# Interface mutations in a nanobody against a RimP C-terminal domain-containing protein

The target is the ribosome maturation factor RimP C-terminal domain-containing protein of *Aneurinibacillus migulanus*.

Target sequence: MGFKKAHMNRMSSVFQSHIGKNVKIKTKDRKIHEGYIEKIDNENVYVAVPRTKKAEKKIKTNGNRFRRRHFTSTVVPLTSIGAFWLD

Starting nanobody, numbered sequentially along the chain: QVQLQESGGGLVQAGGSLRLSCAASEHSSRIHTMGWFRQAPGKEREFVAAIFWDDGSTYYADSVKGRFTISRDNAKRTQYLQMSSLKPEDTAVYYCAASRAVIDPSSSEEYDYWGQGTQVTVSS

A model of the two together, with the target as the first chain:
């Protein structure tokens, strides 16, 4: 049985339906990534981490436009994710 | 603090059925994943079934697929495990577990809250 594959498929579906929303991700090595779901592909979720509180406000006002000068993009491999929480 | 209370365990003949229930304390509503694990004497605890609270998606260990059904009642904050076609090898203490996160449901270390367990004994 492919529990790992089924779990990855579920994560992909959840991330895809929550693009632009807050996420907190704990990886299996216990590192925390907190920010906004920017995009996802077959291997990774991309988390936009606001550089300042002004950038956080821009997401709420201007939608999902993650301009590089206001955000740092963090790449989190789906296989590395142990747990995640949505807003 | 979320508290989990299992019920519904007991003695049943092989081929029989039982329904386990797990109620969560009513003051906490942030649970996203609920599951069942079981442990027989001398064995490691193993995953049985889980349900994702957001969309109701279910997951089953291969050993119970087609025989067990997990379900939920959001209003009562209760999950159920309907066990059918029970076999002597299903004999174990069954534990309810819960997490506030989206997790790999088979990974017991990712569950934050655990019940005390309920004994299921299947006689041949």
């Amino acid at each position: 049985m492919g529990f790992k594959k089924a779990h990855m498929n579920r994560m992909s579906s959840v991330f895809q339906s929550h693009i632009g929303k807050n996420v907190k991700i704990k990886t299996k090595d216990r590192k925390i990534h907190e920010g906004y779901i920017e995009k996802i592909d077959n291997e990774n979720v991309y988390v936009a981490v606001p550089r300042t509180k002004k950038a956080e406000k821009k997401i709420k006002t201007n939608g999902n436009r993650f301009r590089r000068r206001h955000f740092t993009s963090t790449v989190v491999p789906l296989t590395s994710i142990g747990a995640f929480w949505l807003d | 603090q979320v508290q989990l209370q299992e019920s519904g365990g007991g003695l049943v003949q092989a081929g029989g059925s039982l329904r386990l229930s797990c109620a969560a304390s009513e003051h906490s509503s942030r649970i996203h994943t609920m599951g069942w694990f079981r442990q027989a004497p001398g064995k490691e605890r193993e995953f049985v079934a889980a349900i994702f609270w957001d969309d109701g998606s279910t997951y089953y260990a291969d050993s119970v697929k087609g025989r067990f059904t997990i379900s939920r009642d959001n209003a009562k904050r209760t999950q159920y495990l309907q066990m059918s076609s029970l076999k002597p090898e299903d004999t174990a203490v069954y534990y309810c577990a819960a997490s506030r996160a989206v997790i790999d449901p088979s990974s017991s270390e990712e569950y934050d809250y655990w019940g005390q367990g309920t004994q299921v004994t299947v006689s041949s």

All structures and binding outcomes described here come from prediction, and none has been measured.

## The CDR loops and the target's helix and strand

Due to P105N, the predicted interaction is undermined. Pro105, in CDR3 of the binder, only grazes His7 in the target's helix, yet the asparagine mutant cannot be placed reliably on the target. So slight a contact hardly explains the loss, and the proline may matter more for the way its ring restricts the loop backbone. The starting design is kept.

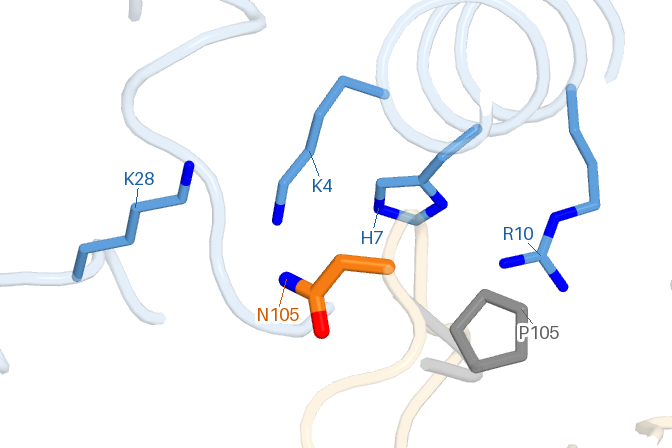
P105N overlaid on the earlier design's pose, with the old side chain in gray, the new one in orange, and target residues Lys4, His7, Arg10 and Lys28 in blue. In every panel, a dashed line is a polar contact in that particular model; the discussion ignores those that don't recur across predictions.

In the T33A mutant, modelled binding is about as strong as in the best design so far. Neither threonine nor alanine at this CDR1 position makes a lasting contact with the target, which suggests that the hydroxyl and methyl groups of threonine are dispensable. The mutant is not adopted.

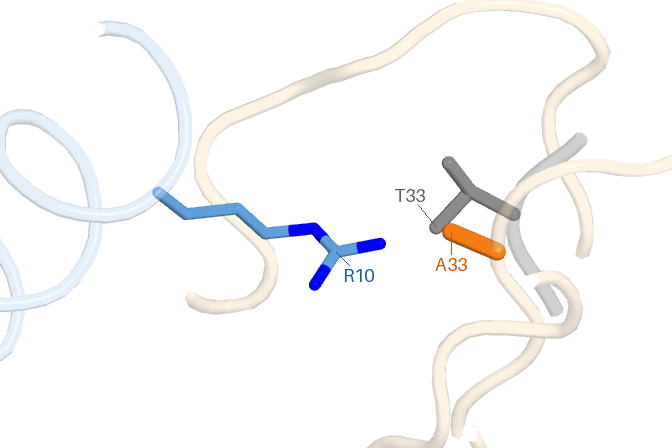
T33A in the binder, shown with target Arg10.

The double mutation Y59R/A101Y is predicted to be strongly affinity-reducing. In the starting design, Tyr59 of CDR2 rests against target Arg10, and Ala101 of CDR3 against target Trp85. The mutant has no well-defined binding mode. An arginine at 59 could be repelled by Arg10, and a tyrosine at 101 could crowd Trp85, but their effects cannot be separated. Both are discarded.

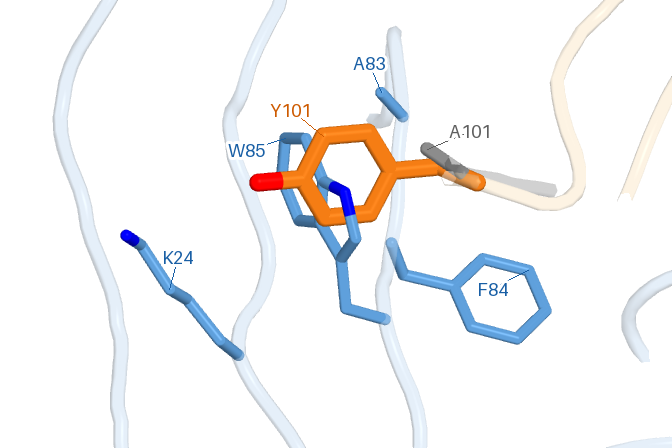
A101Y overlaid on the earlier design's pose, with target Lys24, Ala83, Phe84 and Trp85.

There is reason to expect that V102A makes binding much weaker. Binder Val102 pairs with target Phe84, a strand residue, through backbone hydrogen bonding, and also packs against it. With alanine, no dependable complex emerges. Because alanine offers the same backbone groups, the likely cause is the missing side-chain bulk, which may both bury hydrophobic surface and favor an extended backbone. Valine stays.

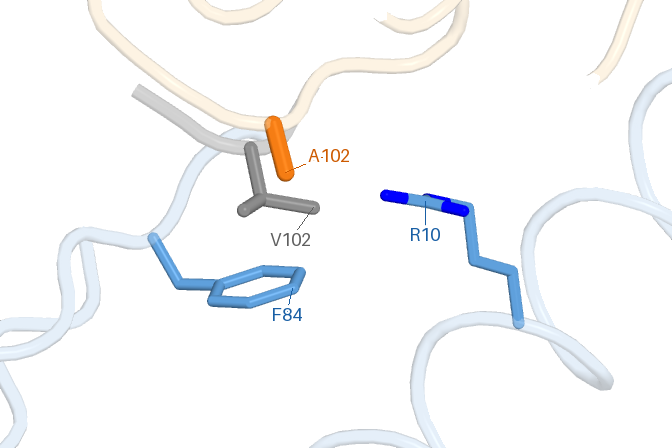
V102A in the binder, shown with target Arg10 and Phe84.

If F52L/Y59W is introduced into the binder, binding is expected to weaken sharply. Both original CDR2 residues lie by target Arg10, with Phe52 brushing it and Tyr59 packed against it, whereas the mutant's position on the target is uncertain. Leucine replaces a flat ring with a forked side chain, and tryptophan enlarges a ring while removing its hydroxyl. Either might spoil the fit around the arginine, and the pair is dropped.

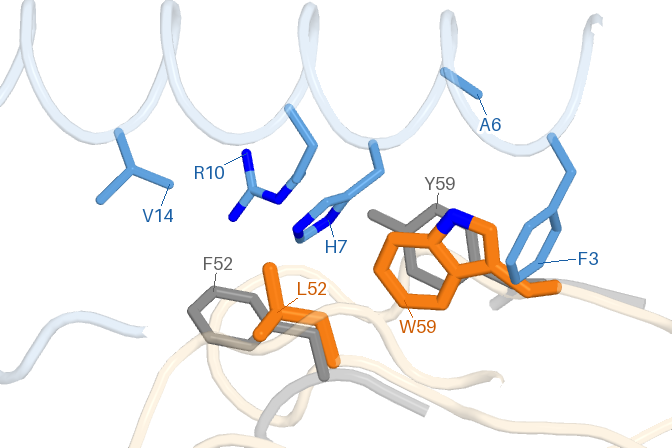
F52L/Y59W, shown with target Phe3, Ala6, His7, Arg10 and Val14.

In silico, A101G should leave affinity about unchanged. The packing of binder Ala101 on target Trp85 gives way to glancing contacts with target Phe84 and Trp85. The alanine methyl group therefore seems to contribute little, in contrast to the side chain of its neighbor Val102. With nothing gained, alanine is retained.

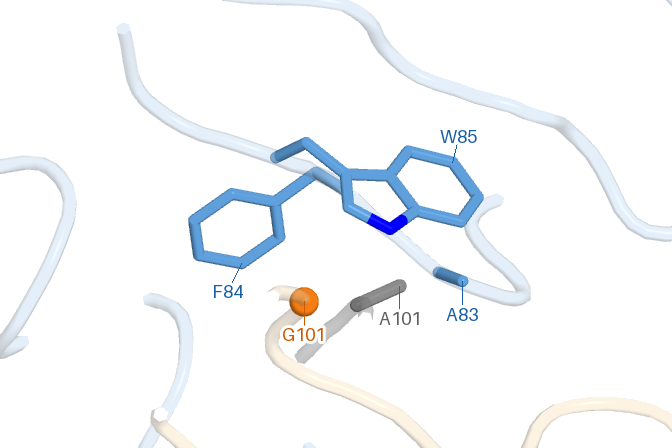
A101G, shown with target Ala83, Phe84 and Trp85.

Due to I103L/P105E, the modelled interaction is severely undermined. Binder Ile103 links two parts of the target, its backbone hydrogen bonding to His7 in the helix while it packs against Ala83 in the strand. Binder Pro105 only skims His7. The mutant finds no convincing pose and is set aside. Moving the side-chain branch at 103 could disturb the fit, and glutamate at 105 adds charge and flexibility, but neither mutation is tested alone.

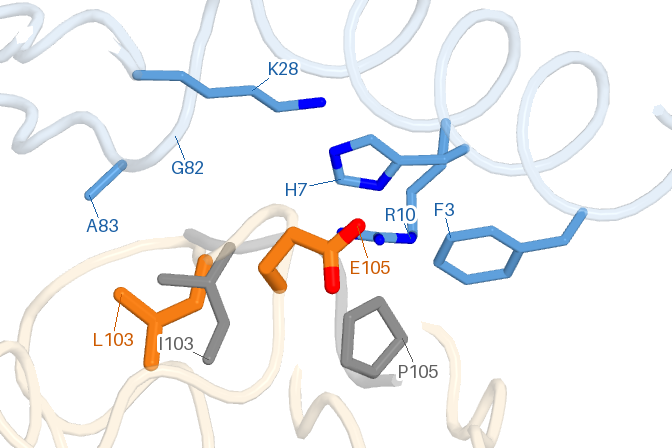
I103L/P105E, shown with target Phe3, His7, Arg10, Lys28, Gly82 and Ala83.

In the S107V mutant, predicted binding roughly matches that of the best design so far. This CDR3 position has no persistent contact with the target as either serine or valine. Elsewhere, the salt bridge between binder Glu110 and target Lys26 disappears at no evident cost, suggesting that it is a minor contributor, as ion pairs exposed to water often are. Serine is kept.

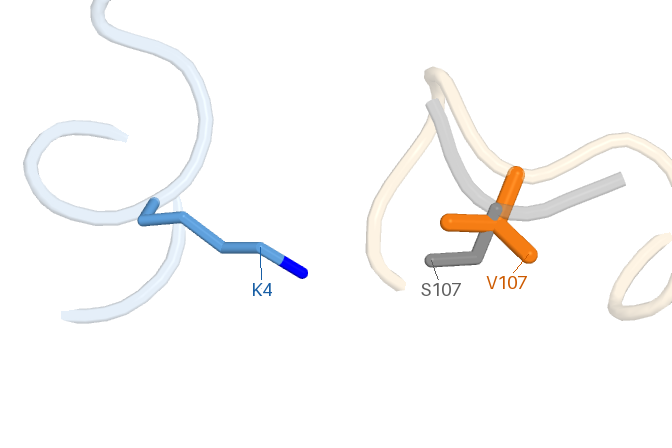
S107V in the binder, shown with target Lys4.

## The surface around target Phe3 and Arg10

F52S is computed to be affinity-reducing. The light contact between binder Phe52 and target Arg10 is lost, and serine establishes none in its place. The ring may do more than that contact implies, perhaps by filling space beside the arginine or supporting nearby binder loops. The starting design remains the best so far.

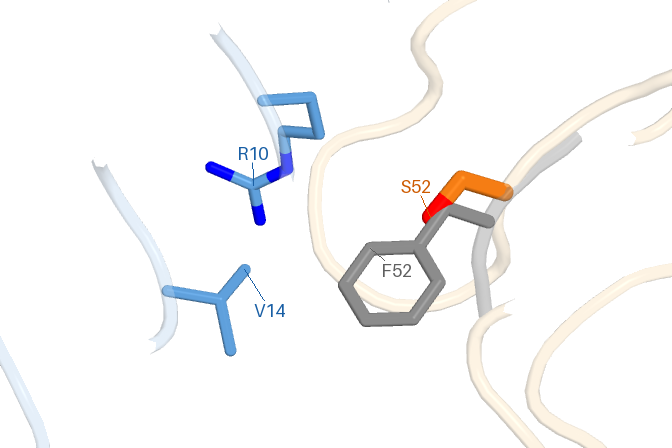
F52S, shown with target Arg10 and Val14.

There is reason to expect that T33A/D104Y makes binding much stronger. Binder position 33 still has no stable contact with the target. In CDR3, Asp104 engages only target His7, through packing and backbone hydrogen bonding. Tyr104 instead lies against target Phe3, Lys4 and His7 and hydrogen bonds to the backbone of Phe3. Binder Tyr59 and Pro105 also come to pack against Phe3.

Tyrosine plausibly suits this site because it offers a broad ring for packing and a hydroxyl that reaches farther than the short carboxylate of aspartate. Since T33A alone is about neutral, D104Y probably accounts for the gain. Both mutations are carried forward in the new best design so far.

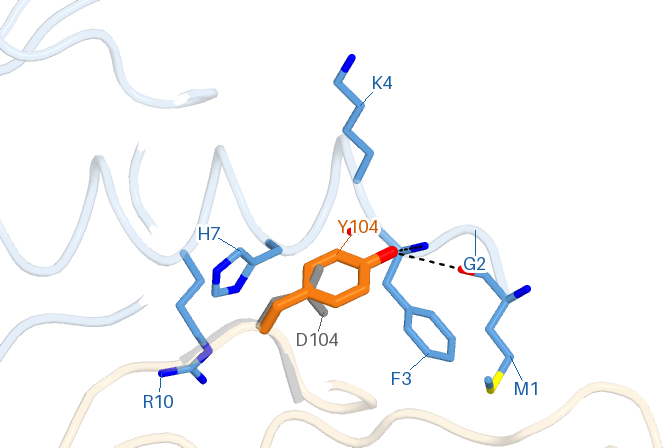
D104Y, shown with target Met1, Gly2, Phe3, Lys4, His7 and Arg10.

If F52I is introduced into this design, predicted binding weakens greatly. Binder Phe52 now packs against target Arg10, while the isoleucine mutant has no settled place on the target. Hydrophobicity alone thus appears insufficient. Isoleucine is shorter and branches next to the backbone, so it may crowd its surroundings without reaching the arginine. The mutation is rejected.

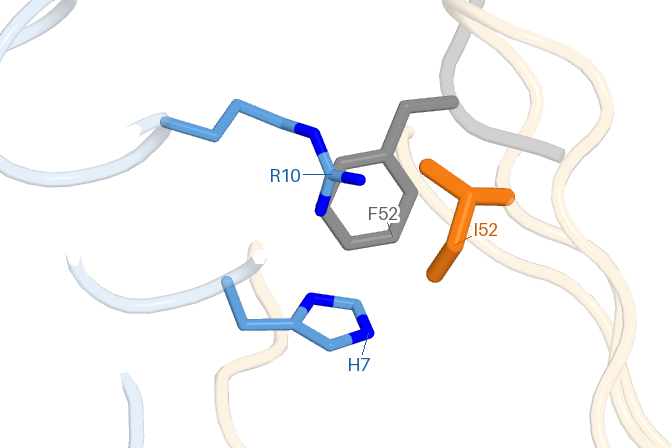
F52I, shown with target His7 and Arg10.

In silico, Y59M should lower affinity substantially. In the best design so far, binder Tyr59 sits against target Phe3, and with methionine the arrangement of the complex becomes uncertain. A flexible thioether chain is probably a poor substitute for a rigid phenol ring next to this aromatic residue. Tyrosine is retained.

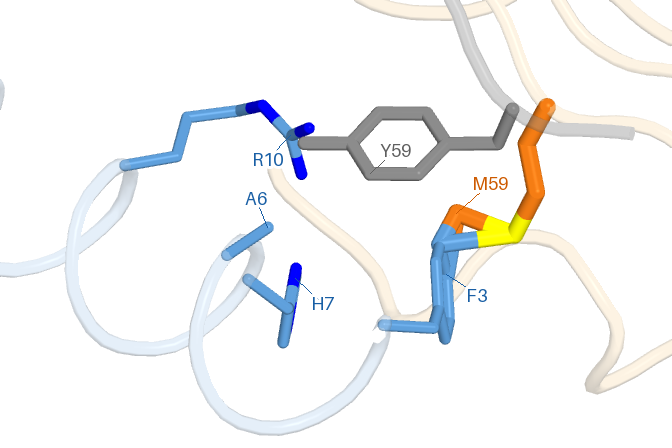
Y59M, shown with target Phe3, Ala6, His7 and Arg10.

Due to P105W, the computed interaction is heavily undermined. Binder Pro105 is now part of the packing around target Phe3, and the tryptophan mutant yields no trustworthy pose. A small polar residue and a large aromatic one have each fared worse here, which fits a need for the compact shape and constrained backbone of proline. Pro105 stays.

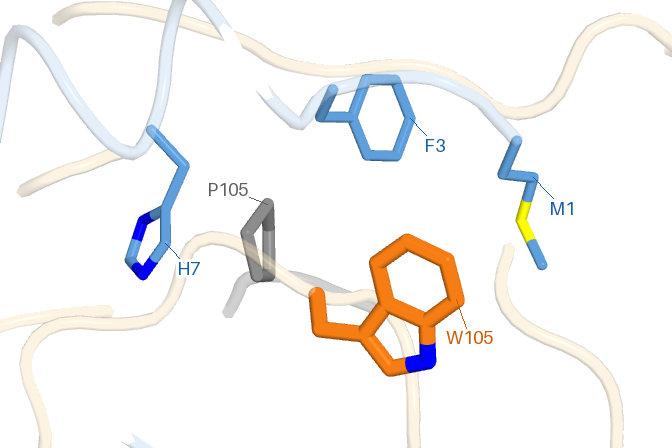
P105W overlaid on the earlier design's pose, with target Met1, Phe3 and His7.

In the S106N mutant, binding is predicted to be weaker than in the best design so far. Serine and asparagine at this CDR3 position both lie against target Phe3, so the contacts do not explain the difference. The larger amide may be harder to accommodate beside the ring, and serine is kept.

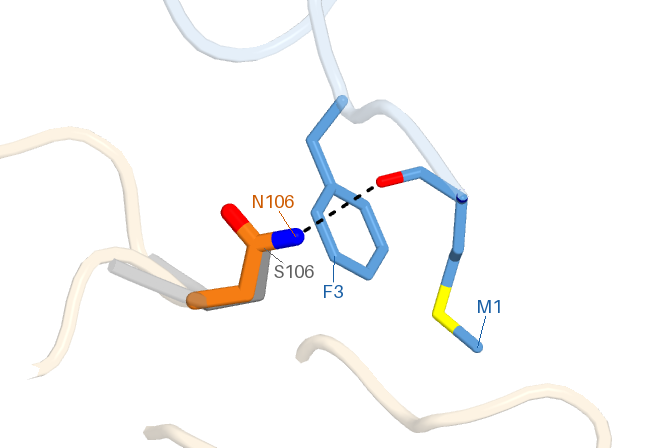
S106N, shown with target Met1 and Phe3.

F52M is predicted to be affinity-enhancing. Binder Met52 packs against target Arg10 just as Phe52 does, so no new partner accounts for the improvement. One interpretation is that a long, unbranched side chain adapts to the arginine better than a rigid ring, while keeping the reach that serine and isoleucine lack. F52M joins T33A/D104Y in the best design so far.

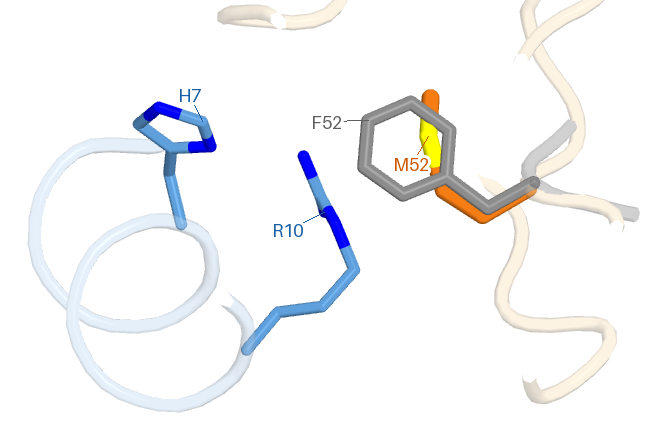
F52M, shown with target His7 and Arg10.

## The center of CDR3 and the edge of CDR2

There is reason to expect that D54F/V102F makes binding weaker. Asp54 in CDR2 lightly touches target Arg10 and Val14, whereas Phe54 holds no consistent contact. Binder Phe102 preserves the backbone pairing and packing with target Phe84 and also reaches Val14. Elsewhere, binder Ser57 gains hydrogen bonding to target Arg10, and binder Tyr104 gains packing against target Lys4.

Against these additions, binder Met52 loses its packing on Arg10, and the backbone of binder Ile103 no longer bonds to target His7. The extra bulk may shift the interface and trade useful contacts for poorer ones, although the effect cannot be assigned to either mutation. Neither is carried forward.

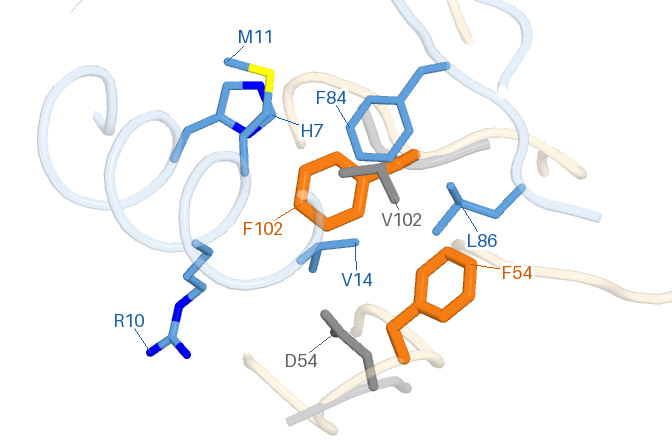
D54F/V102F, shown with target His7, Arg10, Met11, Val14, Phe84 and Leu86.

If V102Y/I103Y is introduced, binding is expected to fall steeply. Before mutation, binder Val102 pairs with target Phe84, while binder Ile103 rests on target Ala83 and bonds through its backbone to target His7 and Arg10. The mutant cannot be positioned with confidence. Adjacent tyrosines may be too bulky for a segment that meets both helix and strand, though their separate effects are unknown. The aliphatic pair is kept.

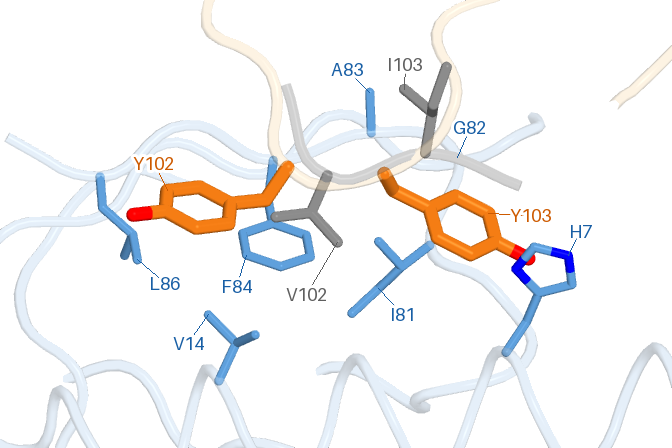
V102Y/I103Y, shown with target His7, Val14, Ile81, Gly82, Ala83, Phe84 and Leu86.

In silico, Y104K/P105Q should lower affinity by a wide margin. Binder Tyr104 packs against target Phe3 and His7 and bonds to the Phe3 backbone, with binder Pro105 also against Phe3. Once both rings become flexible polar chains, no reliable binding mode remains. Lost packing and lost rigidity are both plausible causes, and the mutant is discarded.

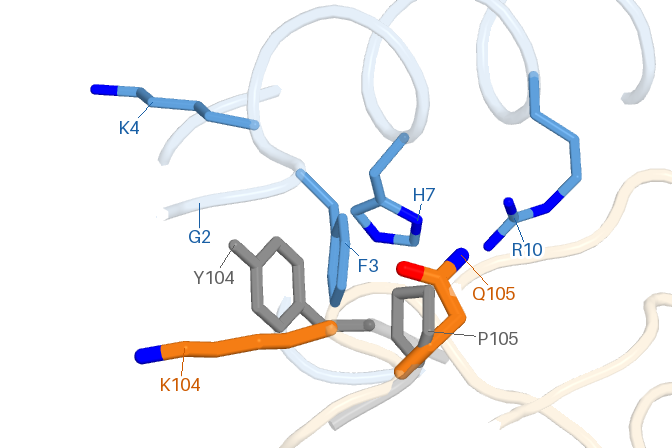
Y104K/P105Q overlaid on the earlier design's pose, with target Gly2, Phe3, Lys4, His7 and Arg10.

## The interface as a whole

The best design overall is T33A/F52M/D104Y. It is predicted to bind far better than the starting nanobody, and its interface is modelled with confidence.

Final sequence: QVQLQESGGGLVQAGGSLRLSCAASEHSSRIHAMGWFRQAPGKEREFVAAIMWDDGSTYYADSVKGRFTISRDNAKRTQYLQMSSLKPEDTAVYYCAASRAVIYPSSSEEYDYWGQGTQVTVSS

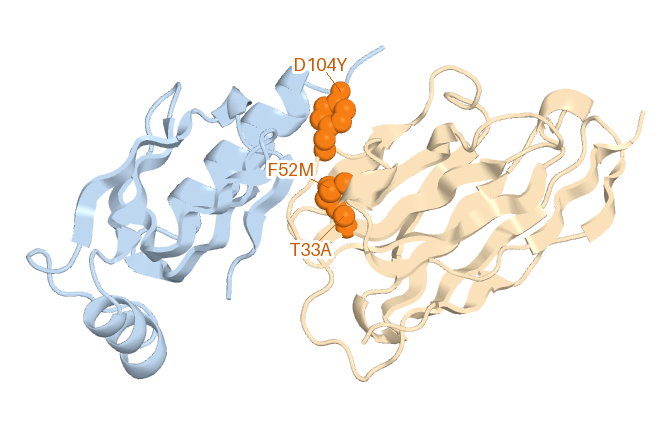
The whole final complex, with the target in pale blue, the binder in pale orange, and the side chains that differ from the start as orange spheres.

The predictions favor a binder that surrounds target Phe3, here with framework Phe47, CDR2 Tyr59, and CDR3 Tyr104, Pro105 and Ser106. The largest gain accompanies tyrosine at 104, which combines aromatic packing with hydrogen bonding to the target backbone. Proline is preferred at 105, and serine over the larger asparagine at 106. Tyrosine is also favored at 59, where in the final model it additionally packs against target Ala6 and hydrogen bonds to target Arg10. At binder position 52, the long, flexible methionine is the best partner tried for Arg10, followed by phenylalanine.

Along the target strand, the predictions favor the β-branched hydrophobic residues Val102 and Ile103 in the binder, whose backbones tie CDR3 to strand and helix. Binder positions 33, 101 and 107 tolerate the single substitutions tried without benefiting from them. The final model also has salt bridges from binder Arg30 to target Asp87 and from binder Glu110 to target Lys26, and packs binder Asp62 against target Met1. None of these binder residues is mutated, although the Glu110 bridge appears dispensable in the starting design.

The changes to avoid, according to the predictions, are shrinking binder Val102, enlarging 102 and 103 together, placing serine or isoleucine at 52, and giving up the rings of Tyr59, Tyr104 and Pro105 that gather around target Phe3.